The target is a bacterial protein designated sortase.

Target sequence: MILYHGSNVEVRRPKLLKKQRQLDFGAGFYTTSDLNQAVRWAKRTSWRLGEPNSVVSVYELRDDQILDLRTLRFKIPDQGWLRFIVANRKGLPILDSWDLIIGPVANDLTASVIDLFLDGMYDEDEAIRRLLPQKLKDQITFKTNTAIQLLEWKEAILCE

The site comprises a strand, a helix and adjoining loops, and the starting design is a helical minibinder of 64 residues.

Starting sequence: NKEREKRLKELLKQIYEALQKIHKKDHDIFLKLYSTYIFIIETGSVEAAEEFLKIVKRTVKEMQ

The predicted pose of the binder on its target:
């Protein structure tokens, strides 16, 4: 499969970041199968850092190589996905032995539902009812060096 | 309160080890149980963790 990573720089040799971040799937190297999503990530990163360039790095990941990885996969934005995202955003001490985490990425359409859930305006069932109809793009997060080493560099795309 | 935290940490480790065995056999069953594991971490209930450990251990045995 073809995977994309958006940044302010080309990432020919991806590496795990040492700093802990409160991200939806925890610390790791974040990719998507959707080029437009990666372009948005690249532009947001460049804007946040005050950097002039927005770059999408392109990789190939062979599906047969994933079979040996410990993979956590969320198919839909259900209860398990919501609890996992919220726990990671709160920095809860989830034991994490995954090589790869795959699942829906929150977007502008779902962000308000998640915020209202966190504020206590929605219970879990109401939040899930509003999330399930959404057609969200996949986020693929590489959690270990073993998983990252399976990414084959293809090219970089400079976003204008 | 430190004794409760230590006990909870030990229980959560045992729960996660059992969940790893379930994950190898059936991902859908694992996801349902993993959701409860996350909820126990959030609530910090030792009593809930003790009961859930029994459930996940029984599930591992039944899948053999």
């Amino acid at each position: 499969m073809i995977l994309y990573h958006g940044s302010n720089v080309e990432v020919r040799r991806p590496k795990l970041l040492k700093k802990q971040r409160q991200l939806d799937f925890g610390a790791g190297f974040y990719t998507t199968s959707d080029l437009n999503q990666a372009v948005r990530w690249a532009k947001r990163t460049s804007w946040r850092l005050g950097e002039p360039n927005s770059v999408v790095s392109v990789y190939e990941l062979r599906d047969d190589q994933i079979l040996d990885l410990r993979t956590l996969r969320f198919k839909i934005p259900d209860q398990g996905w919501l609890r996992f995202i919220v726990a990671n955003r709160k920095g809860l001490p989830i034991l994490d032995s995954w090589d790869l985490i795959i699942g829906p990425v929150a977007n502008d359409l779902t962000a308000s539902v998640i915020d209202l859930f966190l504020d206590g305006m929605y219970d879990e069932d109401e939040a899930i009812r509003r999330l399930l109809p959404q057609k969200l793009k996949d986020q693929i997060t590489f959690k270990t060096n073993t998983a990252i080493q399976l990414l084959e560099w293809k090219e970089a795309i400079l976003c204008e | 309160n430190k004794e409760r935290e230590k006990r909870l940490k030990e229980l959560l480790k045992q729960i996660y080890e059992a969940l790893q065995k379930i994950h190898k056999k059936d991902h859908d069953i694992f996801l349902k149980l993993y959701s409860t594991y996350i909820f126990i971490i959030e609530t910090g209930s030792v009593e809930a963790a003790e009961e859930f450990l029994k459930i996940v251990k029984r599930t591992v045995k039944e899948m053999q």

All structures and outcomes described here reflect a computational model's view of the interface, and none is a laboratory measurement.

On the target, the strand supplies Thr71 to Phe74, the helix supplies Gln79, Arg83, Phe84 and Lys90, and a loop runs from Leu92 to Trp98. The binder's first helix meets the loop and strand through Tyr16, Gln20 and His23, while its second helix crosses the site from His27 to Glu42. Each mutant is made from, and compared with, the best design so far, termed the reference. All mutations are in the binder.

Following Ile41 to Val, predicted affinity increases greatly over the starting design. This second-helix residue keeps its contact with target Pro93 and now also touches Ile94, as does binder Ile38. Binder Tyr34 loses its hydrogen bond and packing with target Trp98. Valine is one carbon smaller, which may let the helix settle against the loop. The mutant becomes the reference.

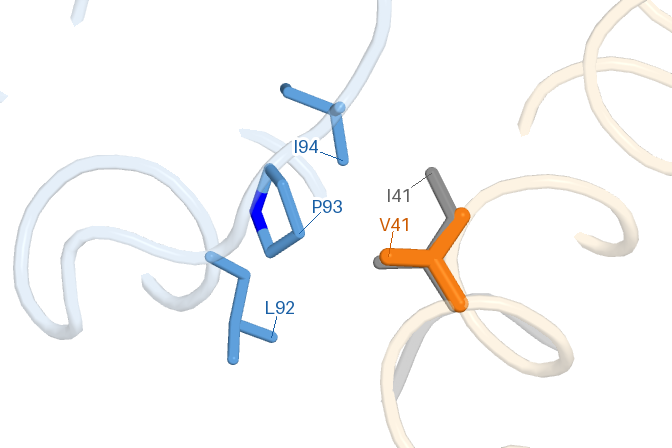
Ile41 to Val beside target Leu92, Pro93 and Ile94, with the old side chain gray, the new one orange and target residues blue. Throughout, dashed lines are the polar contacts of just the one model drawn; a bond that most other predictions lack is treated as absent in the text.

After Glu42 to Asn, the binder is expected to show a loss in affinity. Both side chains lie against target Leu92, but the shorter, neutral asparagine cannot keep the salt bridge to target Lys90. That probably outweighs the restored packing of binder Tyr34 with target Trp98, and Glu42 stays.

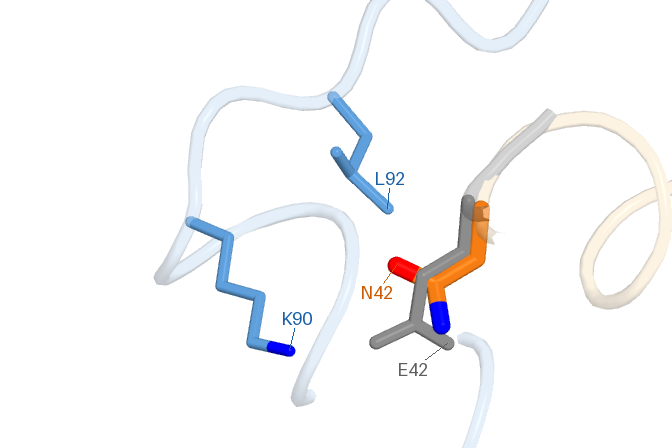
Glu42 to Asn beside target Lys90 and Leu92.

The mutant combining Tyr16 to Phe and Gln20 to Leu roughly ties with the reference on predicted affinity. Both positions give up hydrogen bonds to target Ser97. In exchange, Phe16 rests against target Leu95, Ser97 and Trp98, and Leu20 against Arg70 and Trp98. Added packing appears to offset the lost polar contacts, and the reference is unchanged.

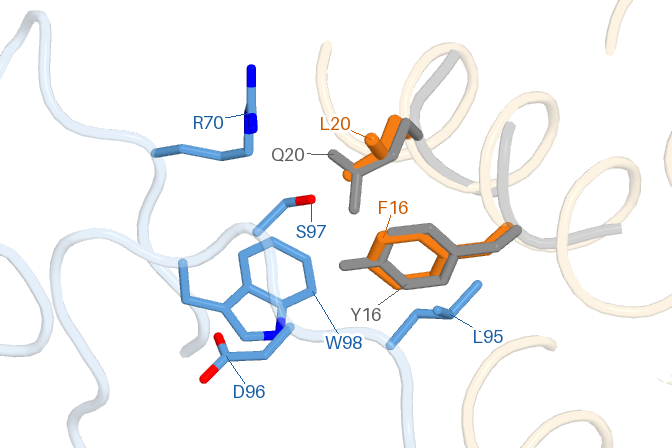
Tyr16 to Phe and Gln20 to Leu beside target Arg70, Leu95, Ser97 and Trp98.

The interface after Leu12 to Phe and Tyr34 to Met is predicted to be far less stable. In the reference, Leu12 only grazes target Leu95, whereas Tyr34 sits against target Leu72 and Phe84. The mutant cannot be placed reliably and is dropped. Losing an aromatic ring from this hydrophobic patch is a plausible cause, although the two mutations are not separated.

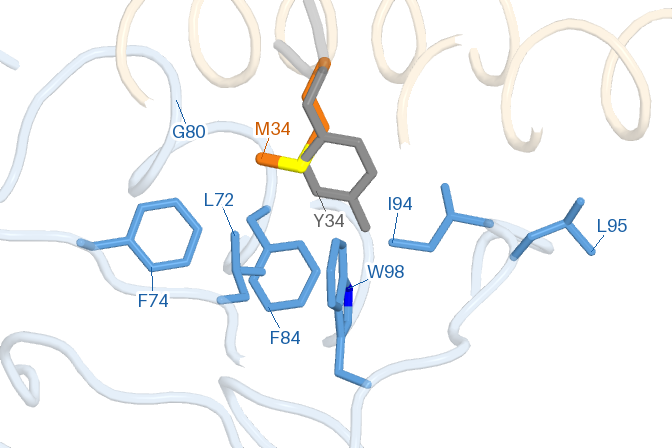
Tyr34 to Met among target Leu72, Phe84, Leu95 and Trp98.

Computed affinity increases following Tyr16 to Gln and Phe52 to Thr. Gln16 keeps contact with target Leu95 but lacks the hydrogen bonds to Ser97. Binder Gln20 now touches Leu95, and binder Tyr34 hydrogen bonds to its backbone while packing against target Trp98. Position 52, in the third helix, has no persistent target contact in either form. The gain may reflect a better fit around Leu95, but neither mutation can be credited alone. Both enter the reference.

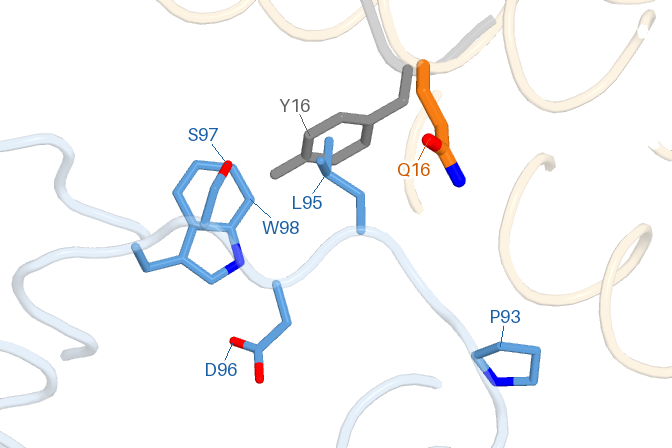
Tyr16 to Gln beside target Leu95, Ser97 and Trp98.

With Tyr34 to Val and Tyr37 to Val, the binder shows a large predicted loss in affinity. Both tyrosines hydrogen bond to the backbone of target Leu95, and together they cover Leu72, Phe84, Ile94, Leu95 and Trp98. Valine has neither their reach nor their hydroxyl, which may explain why no dependable bound structure emerges. The tyrosines are retained.

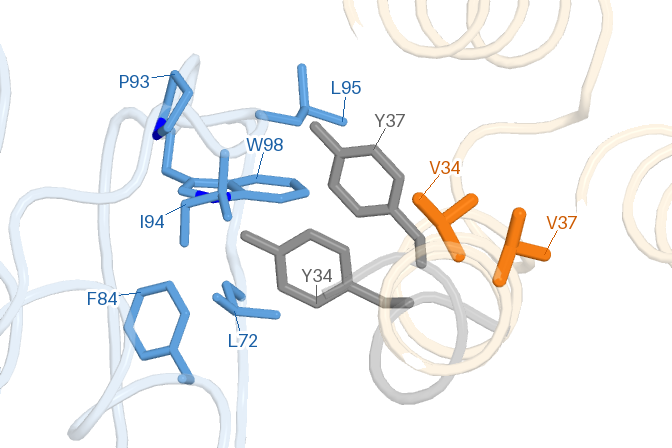
Tyr34 to Val and Tyr37 to Val, laid onto the earlier design's pose, near target Leu72, Phe84, Ile94 and Leu95.

Against the reference, the mutant with His27 to Trp and Glu42 to Trp loses heavily on modelled affinity. Trp27 touches target Leu72 and Arg73 but lacks histidine's hydrogen bond to the Arg73 backbone. Trp42 spreads across target Arg83, Val86, Lys90, Leu92 and Phe117 without a salt bridge, and binder Tyr34 loses its bond to Leu95. Broader contact apparently does not replace these polar interactions.

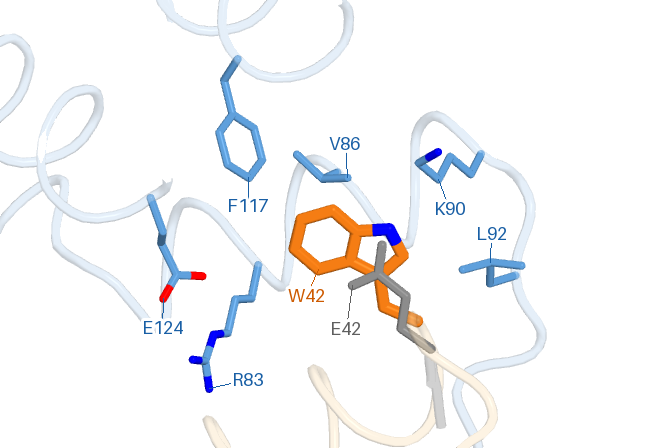
Glu42 to Trp among target Arg83, Val86, Lys90, Leu92 and Phe117.

After Gln16 to His and Val41 to Ile, the modelled interface is far less stable. His16 touches target Leu95 as glutamine does, and Ile41 adds Leu92 to its loop contacts. However, binder Tyr34 switches its hydrogen bond from the Leu95 backbone to target Trp98, and binder Tyr37 loses contact with Ile94. The larger residue at 41 may unsettle the fit, though His16 could contribute.

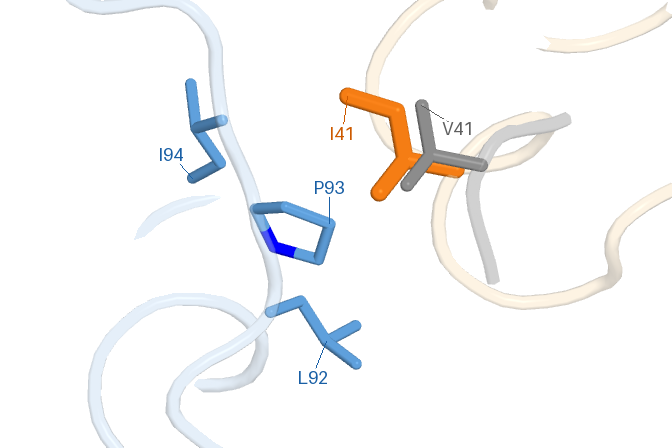
Val41 to Ile beside target Leu92, Pro93 and Ile94.

Predicted affinity decreases sharply following Phe30 to Leu. Either residue contacts target Trp98, but with leucine, binder Tyr34 loses its bond to Leu95 and binder Tyr37 its contact with Ile94. Binder Gln16 and Gln20 gain hydrogen bonds to target Ser97 without rescuing the design. The flat phenyl ring may position the second helix in a way that leucine cannot.

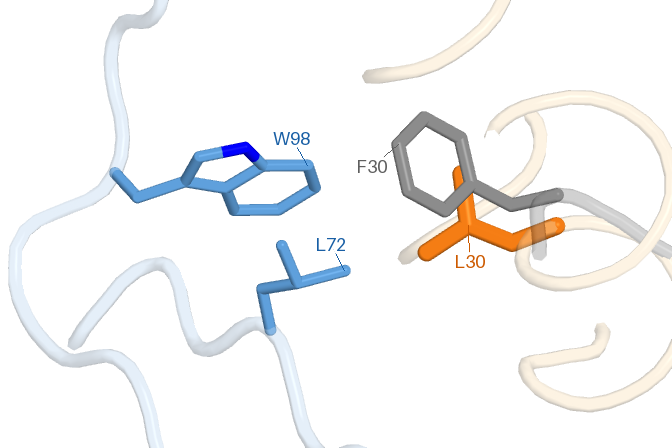
Phe30 to Leu beside target Leu72 and Trp98.

After Gln20 to Pro and Val56 to Ala, a large loss in affinity is expected. In the reference, Gln20 touches target Leu95, while Val56 in the third helix has no lasting target contact. The mutant's placement is uncertain. Proline lacks the backbone amide hydrogen that a helix relies on and may distort the first helix, while alanine could weaken the binder's own packing.

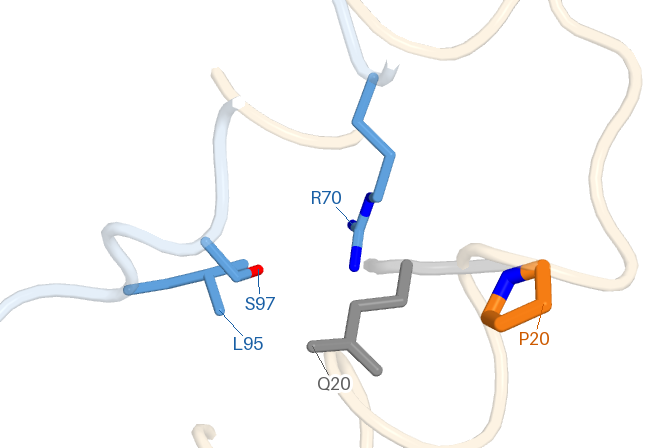
Gln20 to Pro, laid onto the earlier design's pose, near target Arg70, Leu95 and Ser97.

The mutant carrying Val41 to Lys and Glu42 to Tyr loses on predicted affinity by a wide margin. No reliable complex is obtained, so any explanation rests on the reference. Lysine would bring a long, charged side chain to nonpolar target Pro93 and Ile94, and tyrosine would remove the charge partner of target Lys90.

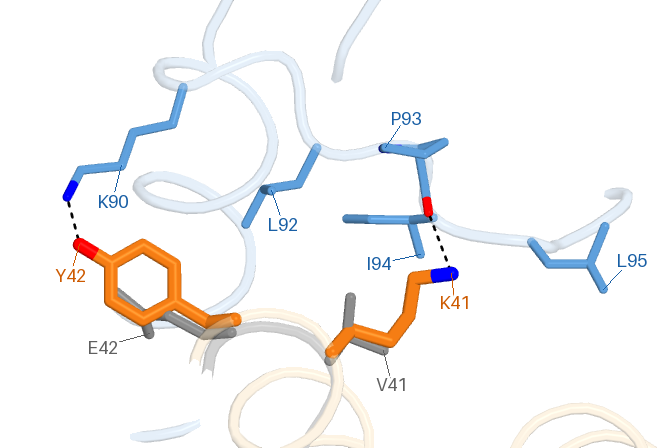
Val41 to Lys and Glu42 to Tyr near target Lys90, Leu92, Pro93 and Ile94.

The interface after Ile38 to Pro is computed to be much less stable. Ile38 lies against target Arg83, Phe84 and Ile94, bridging the target's helix and loop. Proline probably both reduces this packing and distorts the binder's second helix, consistent with the lack of a well-defined binding mode.

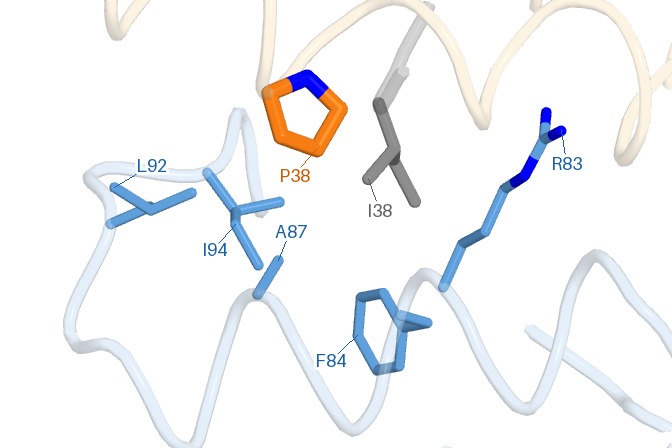
Ile38 to Pro among target Arg83, Phe84, Ala87 and Ile94.

Modelled affinity falls steeply following His23 to Asn and Leu31 to Ile. Asn23 preserves the hydrogen bond to the backbone of target Thr71 but loses the ring's contact with Trp98. Ile31 still touches target Phe74, although branching nearer the backbone changes its shape. Either difference could matter, and both mutations are discarded.

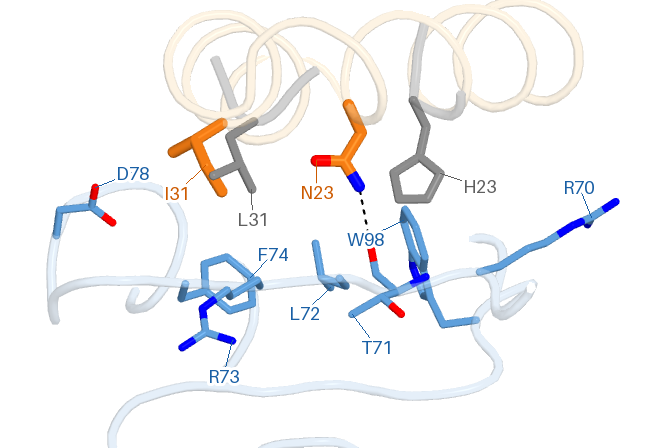
His23 to Asn and Leu31 to Ile near target Thr71, Phe74 and Trp98.

After Phe30 to Tyr, the binder is predicted to show a large loss in affinity. The ring that meets target Trp98 gains only a hydroxyl, yet the binder can no longer be positioned with confidence. Together with the leucine result, this suggests a snug, nonpolar space that suits phenylalanine's shape.

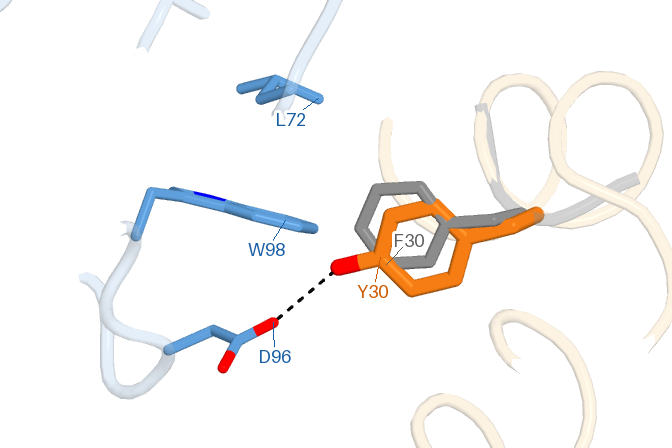
Phe30 to Tyr beside target Leu72, Asp96 and Trp98.

Against the reference, the Val41 to Ile single mutant loses heavily on computed affinity. Ile41 keeps target Pro93 but exchanges Ile94 for Leu92. Binder Tyr34 again trades its bond to Leu95 for one to Trp98, and binder Gln20 and Tyr37 lose packing against the loop. One extra carbon at this position is thus enough for a large predicted penalty.

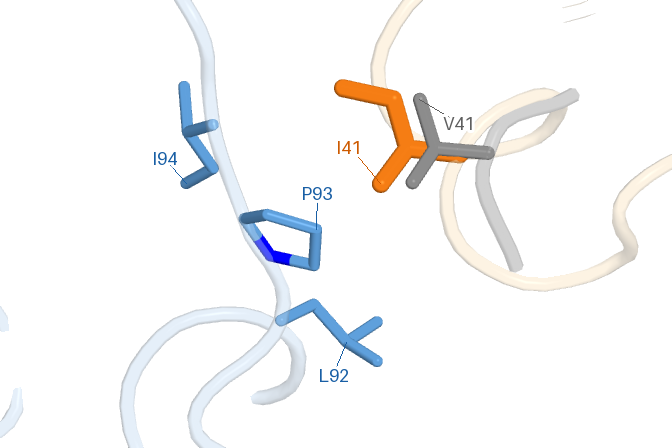
Val41 to Ile beside target Leu92, Pro93 and Ile94.

With His27 to Gln and Val41 to Ile, the interface is expected to be far less stable. Gln27 loses the hydrogen bond and packing with target Arg73 and only brushes Thr71. Binder Tyr34 parts from target Leu72, and binder Ser35 from Gln79. Here Ile41 keeps valine's contacts and Tyr34 keeps its bond to Leu95, so loss of that bond cannot explain every Ile41 result.

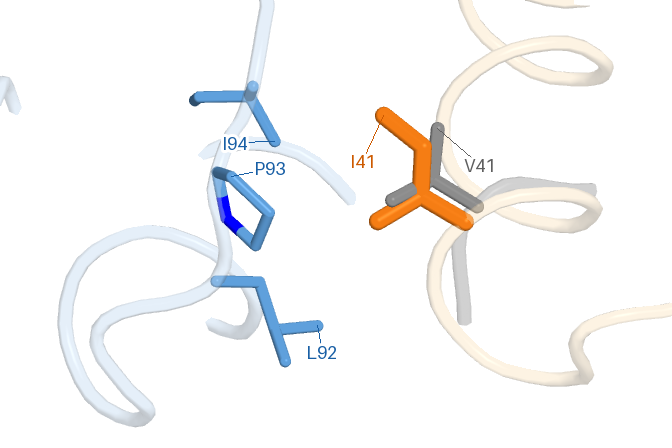
Val41 to Ile with target Leu92, Pro93 and Ile94.

Following Gln20 to Leu and Phe39 to Leu, predicted affinity increases. Leu20 retains contact with target Leu95 and reaches Arg70, while Leu39 lies against target Arg83 as phenylalanine does. Binder Ser35 loses its hydrogen bond to target Gln79. Extra nonpolar packing at position 20 is a plausible contributor, but Leu20 gives only a tie when paired earlier with Phe16, and neither mutation is isolated. Both pass into the reference.

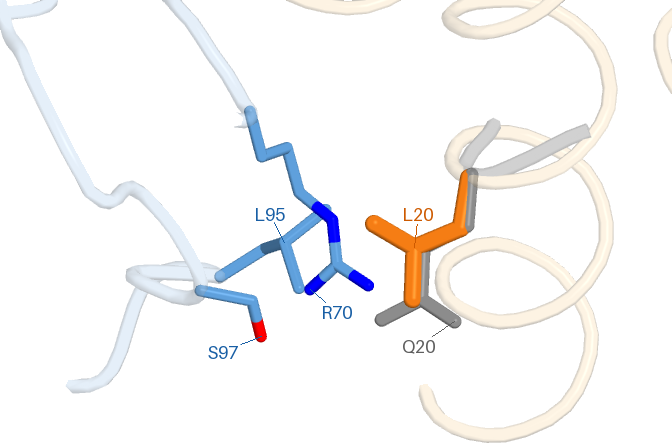
Gln20 to Leu beside target Arg70, Leu95 and Ser97.

After Gln16 to Phe and Val41 to Ile, the binder shows a large loss in modelled affinity. Phe16 adds contacts with target Ser97 and Trp98, and binder Leu20 shifts from Leu95 to Trp98. Meanwhile, Ile41 loses target Ile94, and binder Tyr34 loses both its packing and its hydrogen bond with Leu95. The outcome matches the other Ile41 mutants, so it says little about Phe16.

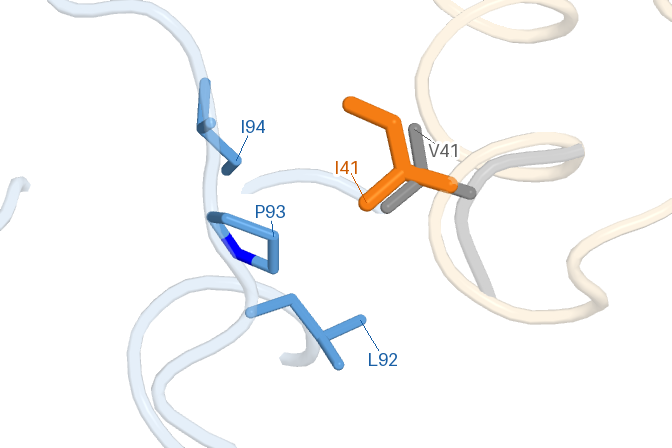
Val41 to Ile near target Leu92, Pro93 and Ile94.

The mutant with His27 to Glu and Leu39 to Asp loses to the reference on predicted affinity. Both acids lie near target arginines, but neither forms a salt bridge. Glu27 scarcely reaches Arg73 and lacks the backbone hydrogen bond, while Asp39 simply rests against Arg83. Binder Lys24 also approaches target Arg70, a potentially repulsive pairing. Neither mutation is kept.

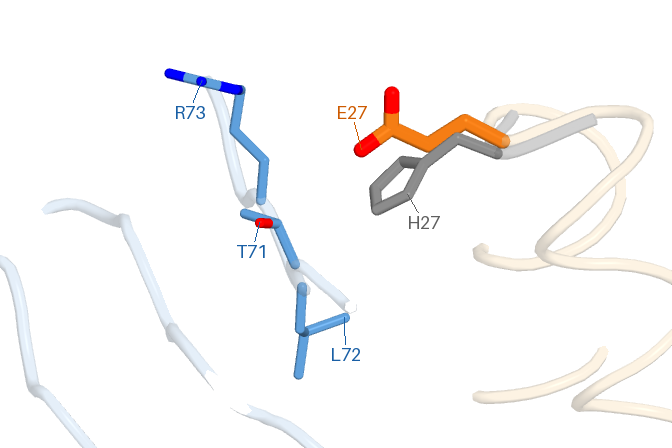
His27 to Glu beside target Thr71, Leu72 and Arg73.

The best design overall carries Tyr16 to Gln, Gln20 to Leu, Phe39 to Leu, Ile41 to Val and Phe52 to Thr. Its interface is modelled with confidence, and its predicted binding is far better than that of the starting design.

Final sequence: NKEREKRLKELLKQIQEALLKIHKKDHDIFLKLYSTYILIVETGSVEAAEETLKIVKRTVKEMQ

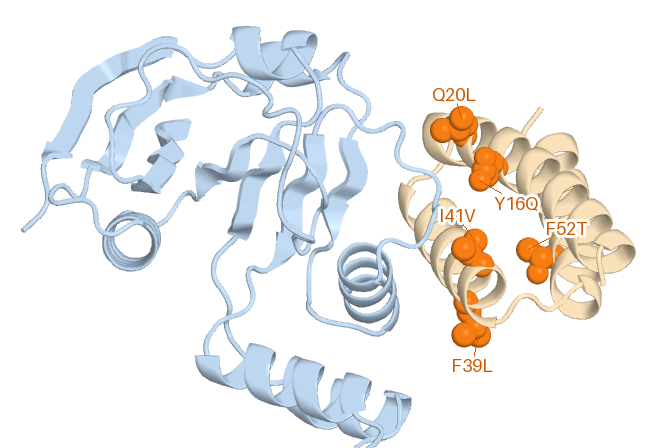
The final complex, with the target pale blue, the binder pale orange and side chains that differ from the start as orange spheres.

The predictions favor a binder whose second helix carries most of the interface. At its center, they favor Phe30 against target Trp98, Ile38 between the target's helix and loop, and tyrosines at 34 and 37 that combine hydrophobic packing with hydrogen bonds to the target Leu95 backbone. The best-supported preference is for compact valine at 41, against target Pro93 and Ile94. At the edges, they favor Glu42 paired with target Lys90 and, on evidence from double mutants only, histidines at 23 and 27 bonded to the backbone of the target strand. Gln16, Leu20, Leu39 and Thr52 are likewise supported only in the pairs that introduce them.

The predictions argue against enlarging binder position 41, putting leucine or tyrosine at 30, removing the charge at 42 and placing proline in the contact helices. Bulky residues that add contacts at the expense of polar bonds go unrewarded, as do acids that merely lie near target arginines.